User: The target is the bacterial conjugal transfer protein TraF.

Target sequence: MKLKIITLAGLCLISNSLLPQARQVDRNVTLLQQRIDRVHGVIEFDELLKQFPGMKPSTLLHEVIRTKPTVIEFYQPSCSACDQMHSVFKELHAHAQQINLKVRIIKVNAAKYPGIAKLFIVTRTPMLAVYNKGRRIPGSVYHGTMELSELVRYIRVSLQ

Starting binder: EEEEREELREELAERVAKILRTKDGNAVAYEKKNPDGDWYVRIEIGGKVIYIEFFDEELLKLSDEELLEAILAVIEEEQ

In silico complex, binder last:
Amino acid sequence: MKLKIITLAGLCLISNSLLPQARQVDRNVTLLQQRIDRVHGVIEFDELLKQFPGMKPSTLLHEVIRTKPTVIEFYQPSCSACDQMHSVFKELHAHAQQINLKVRIIKVNAAKYPGIAKLFIVTRTPMLAVYNKGRRIPGSVYHGTMELSELVRYIRVSLQ
Amino acid sequence: EEEEREELREELAERVAKILRTKDGNAVAYEKKNPDGDWYVRIEIGGKVIYIEFFDEELLKLSDEELLEAILAVIEEEQ
């Protein structure tokens, strides 16, 4: 075994372990961050992905939580509590200017993205959590439904 | 603190490498640093590259089976 490999295996010759160079942060990261920073309001994750073609889902979601405070709601189809939260988010969106929240809200279908949901520690749906600077804010995990006024308070308290 | 978080990142990278080698003997995983100071695990398996950013130390509470399943699911999701 030579890894190098080491190569080989690594691969061979070179190292192949030869592994490719460690990923370098692309010079375009700042431009990408600026585009992501313009995302606001309530948006479905699949619709967000369409705005960034070629970007992998896990990468986009991590960039979203790095660039500014973000609420993520993980939901599933055939989930009545999730359907209730869908209505609450529609109401929040309709009153967004009046409510004046300085946060983006991303809705993620955990049945479509089960690997991502697991890496975000989703244990059941609906689940809300608040993220800032790439980390989940301690104490922000919430399971179940909220009414609009509760959701607004939850967001404001989590971001204090 | 940052020192404990660094140890957790190294522990996660070692667990991931060990787990993935049960599926592909050439799989590798190792930590790298983001420009904003956070670390991530870069995974190479089966010609694919995947990144796991350390946004929550609770990732270490997943069982090996759960972590493997999540990683393989992300690979599938991103094909």
């Amino acid at each position: 075994m030579k890894l190098k490999i080491i190569t080989l295996a690594g691969l061979c010759l070179i190292s192949n372990s030869l592994l490719p160079q460690a990923r370098q942060v692309d010079r375009n990261v700042t431009l990408l961050q600026q585009r992501i920073d313009r995302v606001h309001g309530v948006i479905e994750f699949d619709e967000l992905l369409k705005q960034f073609p070629g970007m992998k889902p896990s990468t986009l979601l991590h960039e979203v939580i790095r660039t500014k405070p973000t609420v993520i709601e993980f939901y599933q189809p055939s989930c009545s509590a999730c359907d209730q939260m869908h209505s609450v988010f529609k109401e929040l969106h309709a009153h967004a200017q009046q409510i004046n929240l300085k946060v983006r809200i991303i809705k993620v279908n955990a049945a479509k993205y089960p690997g991502i949901a697991k890496l975000f520690i989703v244990t059941r749906t609906p689940m809300l959590a608040v993220y800032n600077k790439g980390r989940r804010i301690p104490g922000s995990v919430y399971h179940g439904t909220m009414e609009l006024s509760e959701l607004v308070r939850y967001i404001r308290v989590s971001l204090q | 603190e940052e020192e404990e978080r660094e140890e957790l990142r190294e522990e996660l990278a070692e667990r991931v490498a060990k787990i993935l080698r049960t599926k592909d003997g050439n799989a590798v995983a190792y930590e790298k640093k983001n420009p904003d100071g956070d670390w991530y695990v870069r995974i190479e398996i089966g010609g694919k590259v995947i990144y796991i950013e350390f946004f929550d130390e609770e990732l270490l509470k997943l069982s090996d089976e759960e972590l493997l399943e999540a990683i393989l699911a992300v690979i599938e999701e991103e094909q």

Advisor: All structures and binding effects discussed here are inferred by computation, not observed in experiments.

User: What do the binder edits A73D and E78D do?

Advisor: This candidate outperforms the starting binder in silico. A73 only grazes target G115, whereas D73 rests against it and forms a salt bridge with target K118. The shorter D78 keeps the hydrogen bonds to target S58 and the contact with K56, but loses P57. The added charge pair may help, though the binder also repositions and neither edit is isolated. Both enter the working design.

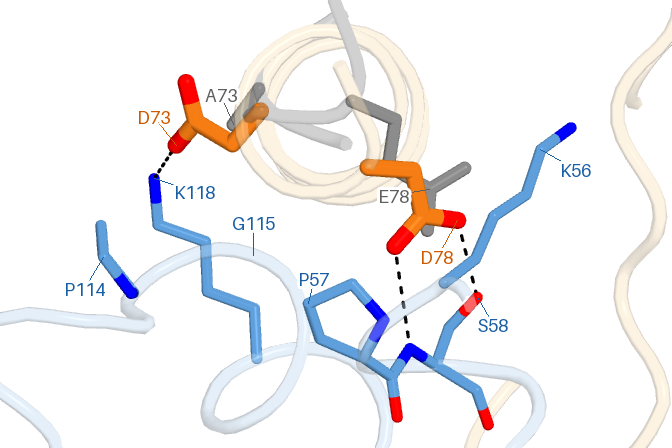
E78D and A73D near target K56, S58, G115 and K118, with the old binder overlaid on the new pose, old side chains gray, new ones orange and target residues blue. The close-ups each come from a single predicted structure, whose polar contacts are dashed; the text counts only contacts that most of the models share.

User: What about L59N, E69R, V74D and E77L together?

Advisor: The modelled interaction gets far weaker, and the binder has no reliable placement, so its new contacts are unknown. In the working design, L59 lies against target L119 and I121, and V74 against G115, I116 and L119. E69 pairs with target K118, and E77 hydrogen-bonds to the target backbone at G115 and I116. Putting polar groups on a greasy patch, reversing a charge and removing a hydrogen-bond acceptor could each do harm. None is kept.

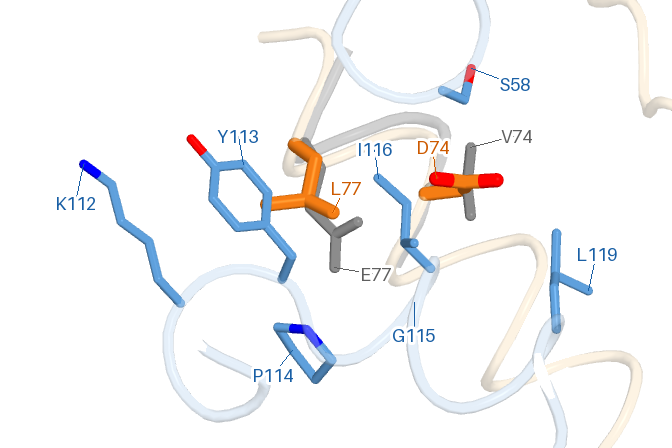
E77L and V74D, laid onto the earlier design's pose, near target Y113, G115, I116 and L119.

User: How do L62V and E69D fare?

Advisor: Predicted binding is about the same. Binder loop position 62 trades a faint contact with target K118 for one with I121. In helix 3, the shorter D69 loses the salt bridge to K118 and the binder moves, which suggests that this bridge is dispensable. The working design stays as it is.

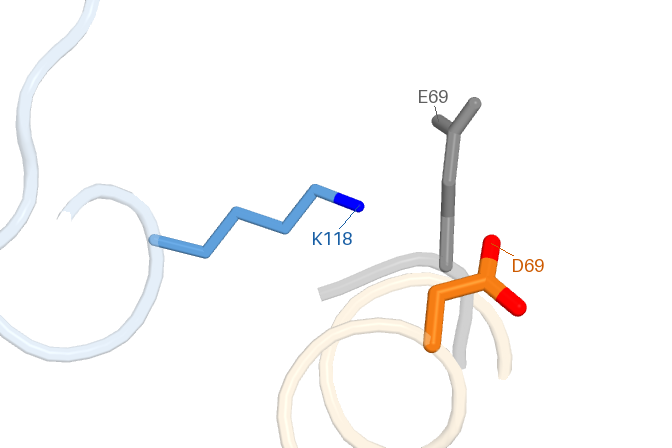
E69D beside target K118.

User: And E53P, in strand 3?

Advisor: It is expected to be a much stronger binder. E53 contacts target H62 but sits near the like-charged target E63. Proline removes that charge and sets its ring against H62 and F120, so relieved repulsion and added nonpolar contact are plausible reasons. The binder also resettles, bringing its N34 against target R66 and its D38 into a backbone hydrogen bond with target K133. P53 joins the working design.

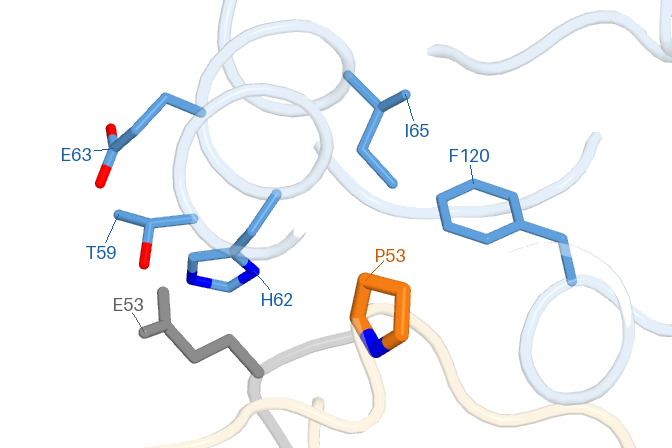
E53P among target H62, E63, I65 and F120.

User: What happens with D36S, Y51E, F54L and D56S?

Advisor: The candidate is predicted to bind far worse. Binder F54 nestles among target I65, F120, I121, Y131 and R136, while L54 merely brushes G134. S56 gives up the salt bridge to target R136, E51 loses the tyrosine's contacts with target T59 and H62, and position 36 stays peripheral. The binder changes position too, and with so much lost at once, no single edit can be blamed. All are discarded.

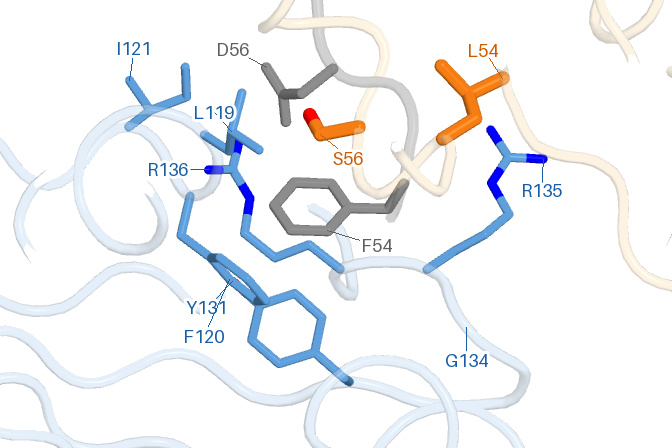
F54L and D56S near target F120, I121, Y131 and R136.

User: What does F54L do alone?

Advisor: It underperforms the working design in silico. Leucine holds no lasting contact with the target, where phenylalanine reaches from the binder's loop into a largely hydrophobic cluster. The smaller, branched side chain seems a poor substitute for the flat ring, so F54 stays.

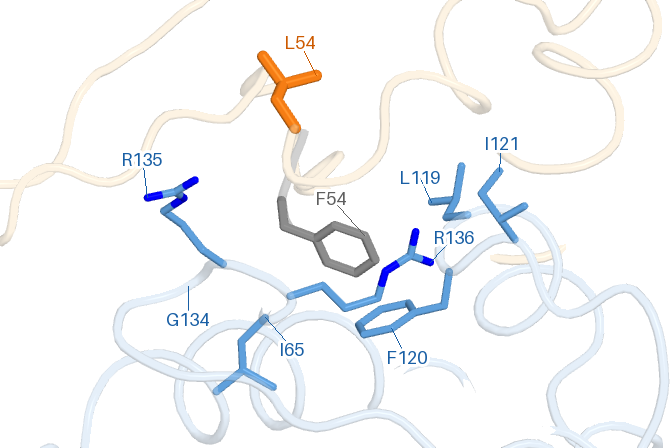
F54L near target I65, F120, I121 and R136.

User: How about F55V with I71V?

Advisor: The modelled interaction gets weaker. Binder F55 has no stable target contact, while V55 meets target F120 and Y131 and forms a backbone hydrogen bond with R136. However, binder F54 loses target I65, and binder D38 loses K133 and R135. Position 71 stays off the interface, though a smaller residue could affect the binder's own packing. The cause is unresolved, and neither edit is kept.

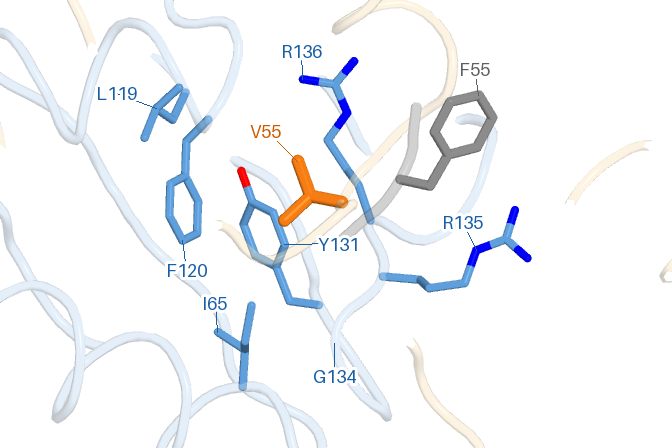
F55V near target F120, Y131 and R136.

User: And Y51E with L59I?

Advisor: This pair is expected to make a weaker binder. E51 exchanges the tyrosine's contacts with target T59 and H62 for a spot near the like-charged E63. In helix 2, I59 retains target I121 but loses L119, and binder F54 comes away from target I65 and F120. Either edit could be responsible, and both are dropped.

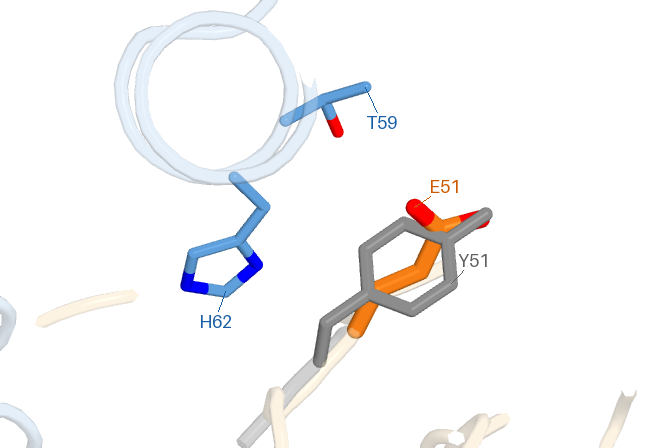
Y51E beside target T59 and H62.

User: What comes of N34F and D78E?

Advisor: The candidate underperforms by a wide margin in silico, which the contacts at the edited sites do not explain. F34 keeps target R66 and adds H62 and G134, while E78 preserves the hydrogen bonds to target S58. Elsewhere, binder F54 loses target I65, F120 and Y131, so the cost may be indirect. The working design is unchanged.

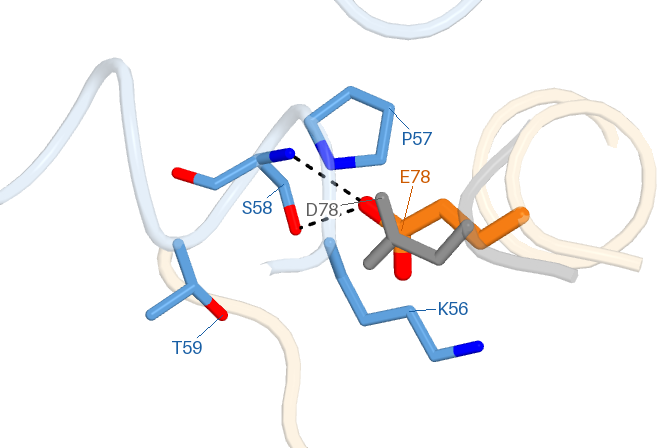
D78E near target K56, P57 and S58.

User: What about N34D, R42Q, Y51Q and F54L?

Advisor: Together they are predicted to bind worse. D34 gains a salt bridge with target R66 and a hydrogen bond to H62, and position 42 remains away from the target. Q51 only skims H62, and L54 touches target Y131 and R135 but lacks the ring's contacts with I65, F120 and I121. Those losses may outweigh the polar gains, so the set is left behind.

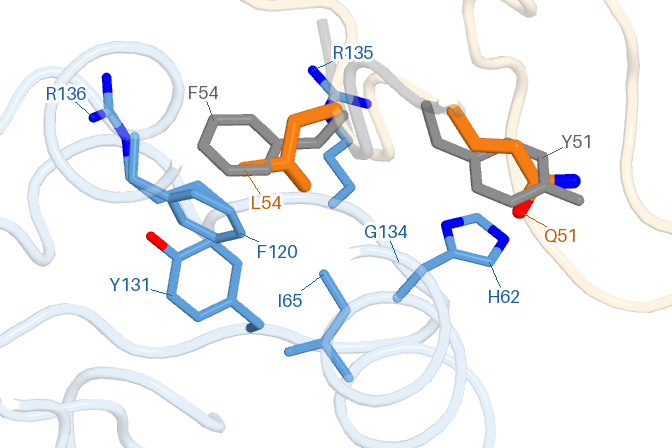
F54L and Y51Q near target H62, I65, F120, Y131 and R135.

User: What does N34A do by itself?

Advisor: Predicted binding is essentially unchanged. Alanine in strand 1 hardly reaches target R66, which the asparagine lies against, so that contact appears to contribute little. The working design retains N34.

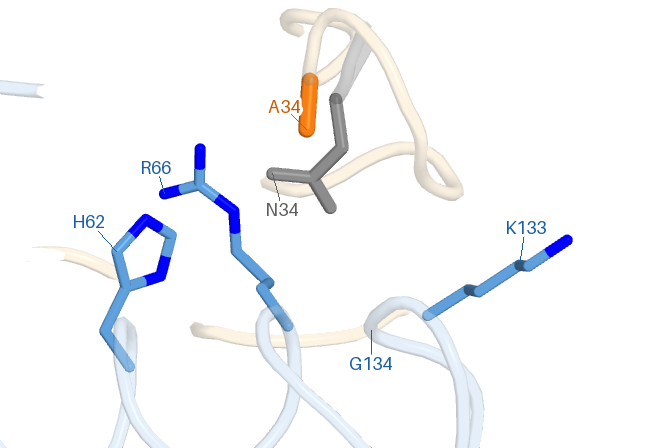
N34A near target H62 and R66.

User: And G37P with L62M?

Advisor: The modelled interaction weakens. G37 only grazes target K133, while P37 presses against R66 and G134, and M62 loosens the leucine's contact with target K118. The binder shifts, and its D38 loses the backbone hydrogen bond to K133. Proline may restrict a backbone that needs glycine's freedom, but the edits are not separated. Neither carries forward.

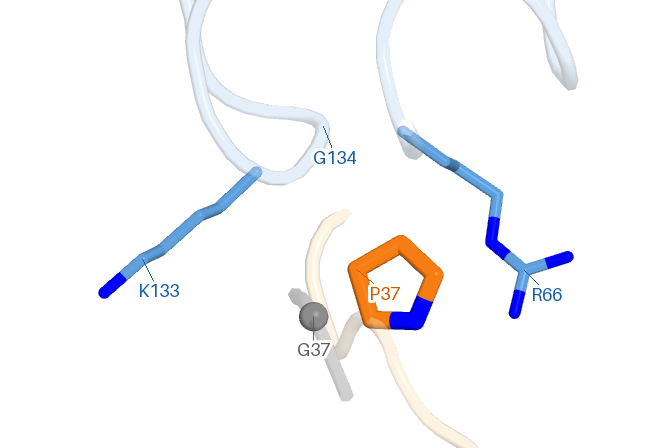
G37P near target R66, K133 and G134, with the old binder overlaid on the new pose.

User: How does E58Q compare?

Advisor: It performs on a par with the working design in silico. Both side chains rest against target I121 from helix 2, suggesting that this contact does not need the charge. E58 remains.

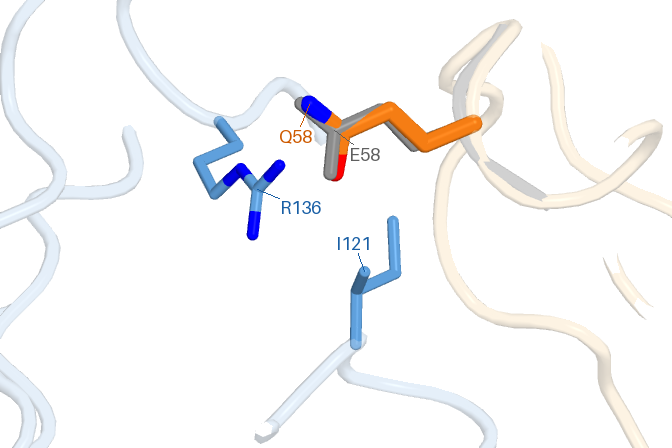
E58Q near target I121 and R136.

User: What about N34A, D36S, F55V and E57D?

Advisor: This candidate is predicted to bind better. D57 forms a salt bridge with target R135, where E57 has no lasting contact. V55 again meets target F120 and bonds backbone to backbone with R136. A34 and S36 only brush target R66, which now pairs with binder D38, while binder Y51 loosens from target T59.

The new charge pairs plausibly help. Still, N34A is neutral alone and F55V appears earlier in a pair that underperforms, so the credit belongs to the combination. All four edits enter the working design.

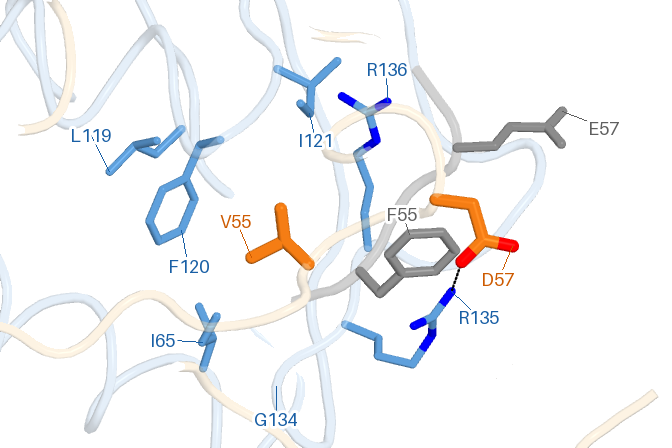
F55V and E57D near target F120, R135 and R136.

User: What do R5A and Y51E do?

Advisor: The modelled interaction stays about level. A5 removes a positive charge in helix 1 close to target R135, with no evident benefit. Y51 now touches target T59 and H62 only lightly, and E51 is similarly marginal at H62 and R66. Neither edit is adopted.

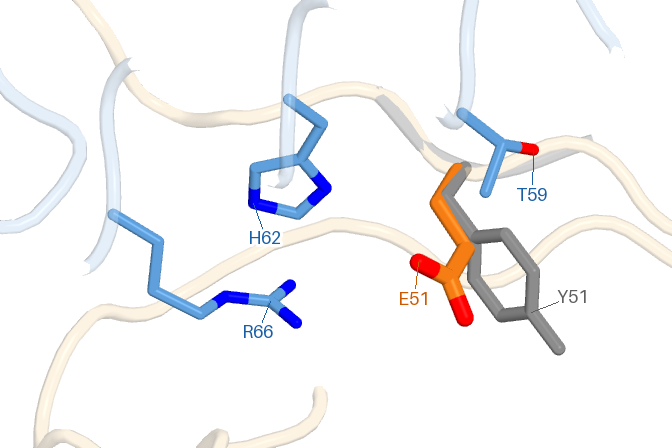
Y51E near target T59, H62 and R66.

User: And Y51E alone?

Advisor: Binding is expected to be much the same. Glutamate just grazes target H62, and with the tyrosine already at the fringe in this working design, there is probably little to lose. Y51 stays.

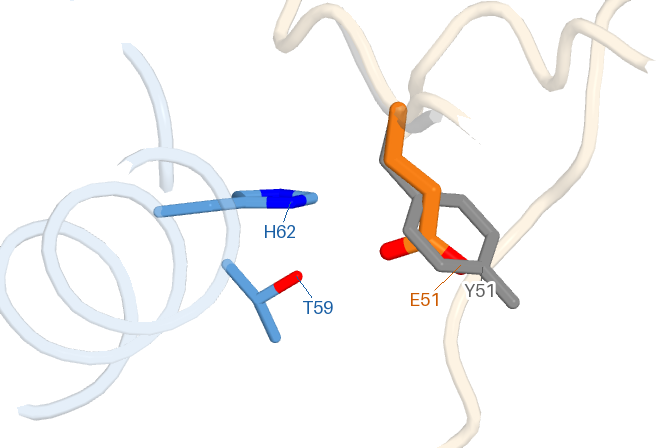
Y51E next to target T59 and H62.

User: What if Y51E comes with F54L?

Advisor: That candidate underperforms in silico. E51 has no persistent target contact, and since Y51E alone is neutral, F54L is the likelier cause. Yet both F54 and L54 show only a backbone hydrogen bond to target R135 here, so direct contacts do not explain it. The ring may help shape the loop, as binder P53 loses target I65 and binder D56 fits less closely against target R136. Both edits are dropped.

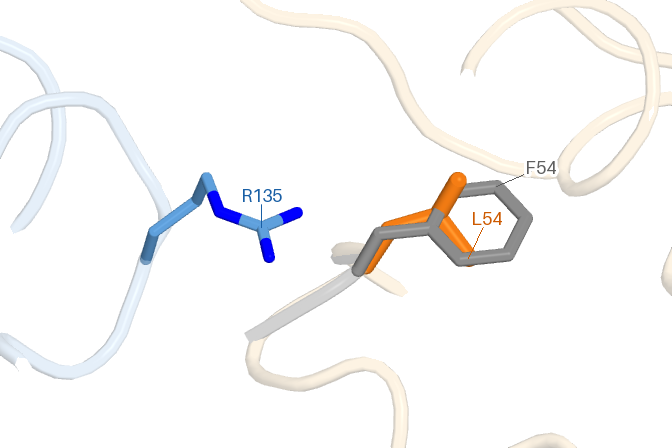
F54L beside target R135.

User: Which design is best overall?

Advisor: It is the working design carrying N34A, D36S, E53P, F55V, E57D, A73D and E78D. Its modelled interface is confident, and it is predicted to bind far better than the start.

Final sequence: EEEEREELREELAERVAKILRTKDGNAVAYEKKAPSGDWYVRIEIGGKVIYIPFVDDELLKLSDEELLEAILDVIEEDQ

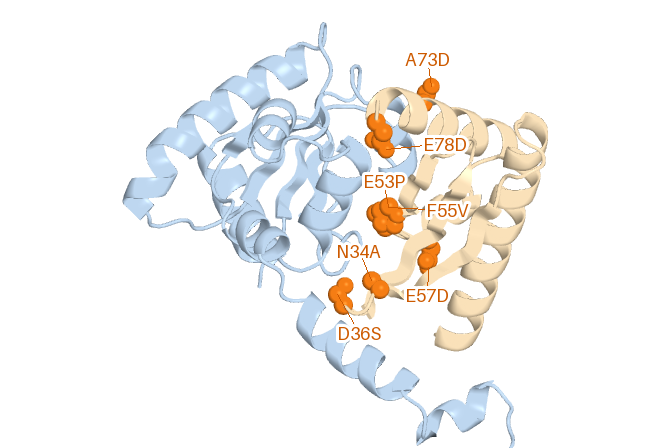
The whole final complex, with the target pale blue, the binder pale orange and side chains that differ from the start as orange spheres.

User: What does this target want from a binder?

Advisor: The predictions favor nonpolar side chains over the target's hydrophobic surface. Binder I52, L59, A70 and V74 cover target I116, L119 and I121, while P53, the clearest single gain, fits against H62, I65 and F120. They also favor phenylalanine at binder position 54, followed by a loop whose backbone can hydrogen-bond to target R135 and R136.

Around that surface, the favored design offers acids to the target's basic residues: D38 to R66, D56 to R136, D57 to R135 and E66 to K118. At the end of helix 3, binder E77 and D78 accept hydrogen bonds from target G115, I116 and S58. Binder position 51 tolerates glutamate in this design, and the charge at 58 appears optional.

The predictions argue against leucine at binder position 54 and against glutamate at 53, near target E63. Polar residues at 59 and 74, arginine at 69, leucine at 77, phenylalanine at 34 and proline at 37 also look risky, though each appears only alongside other edits.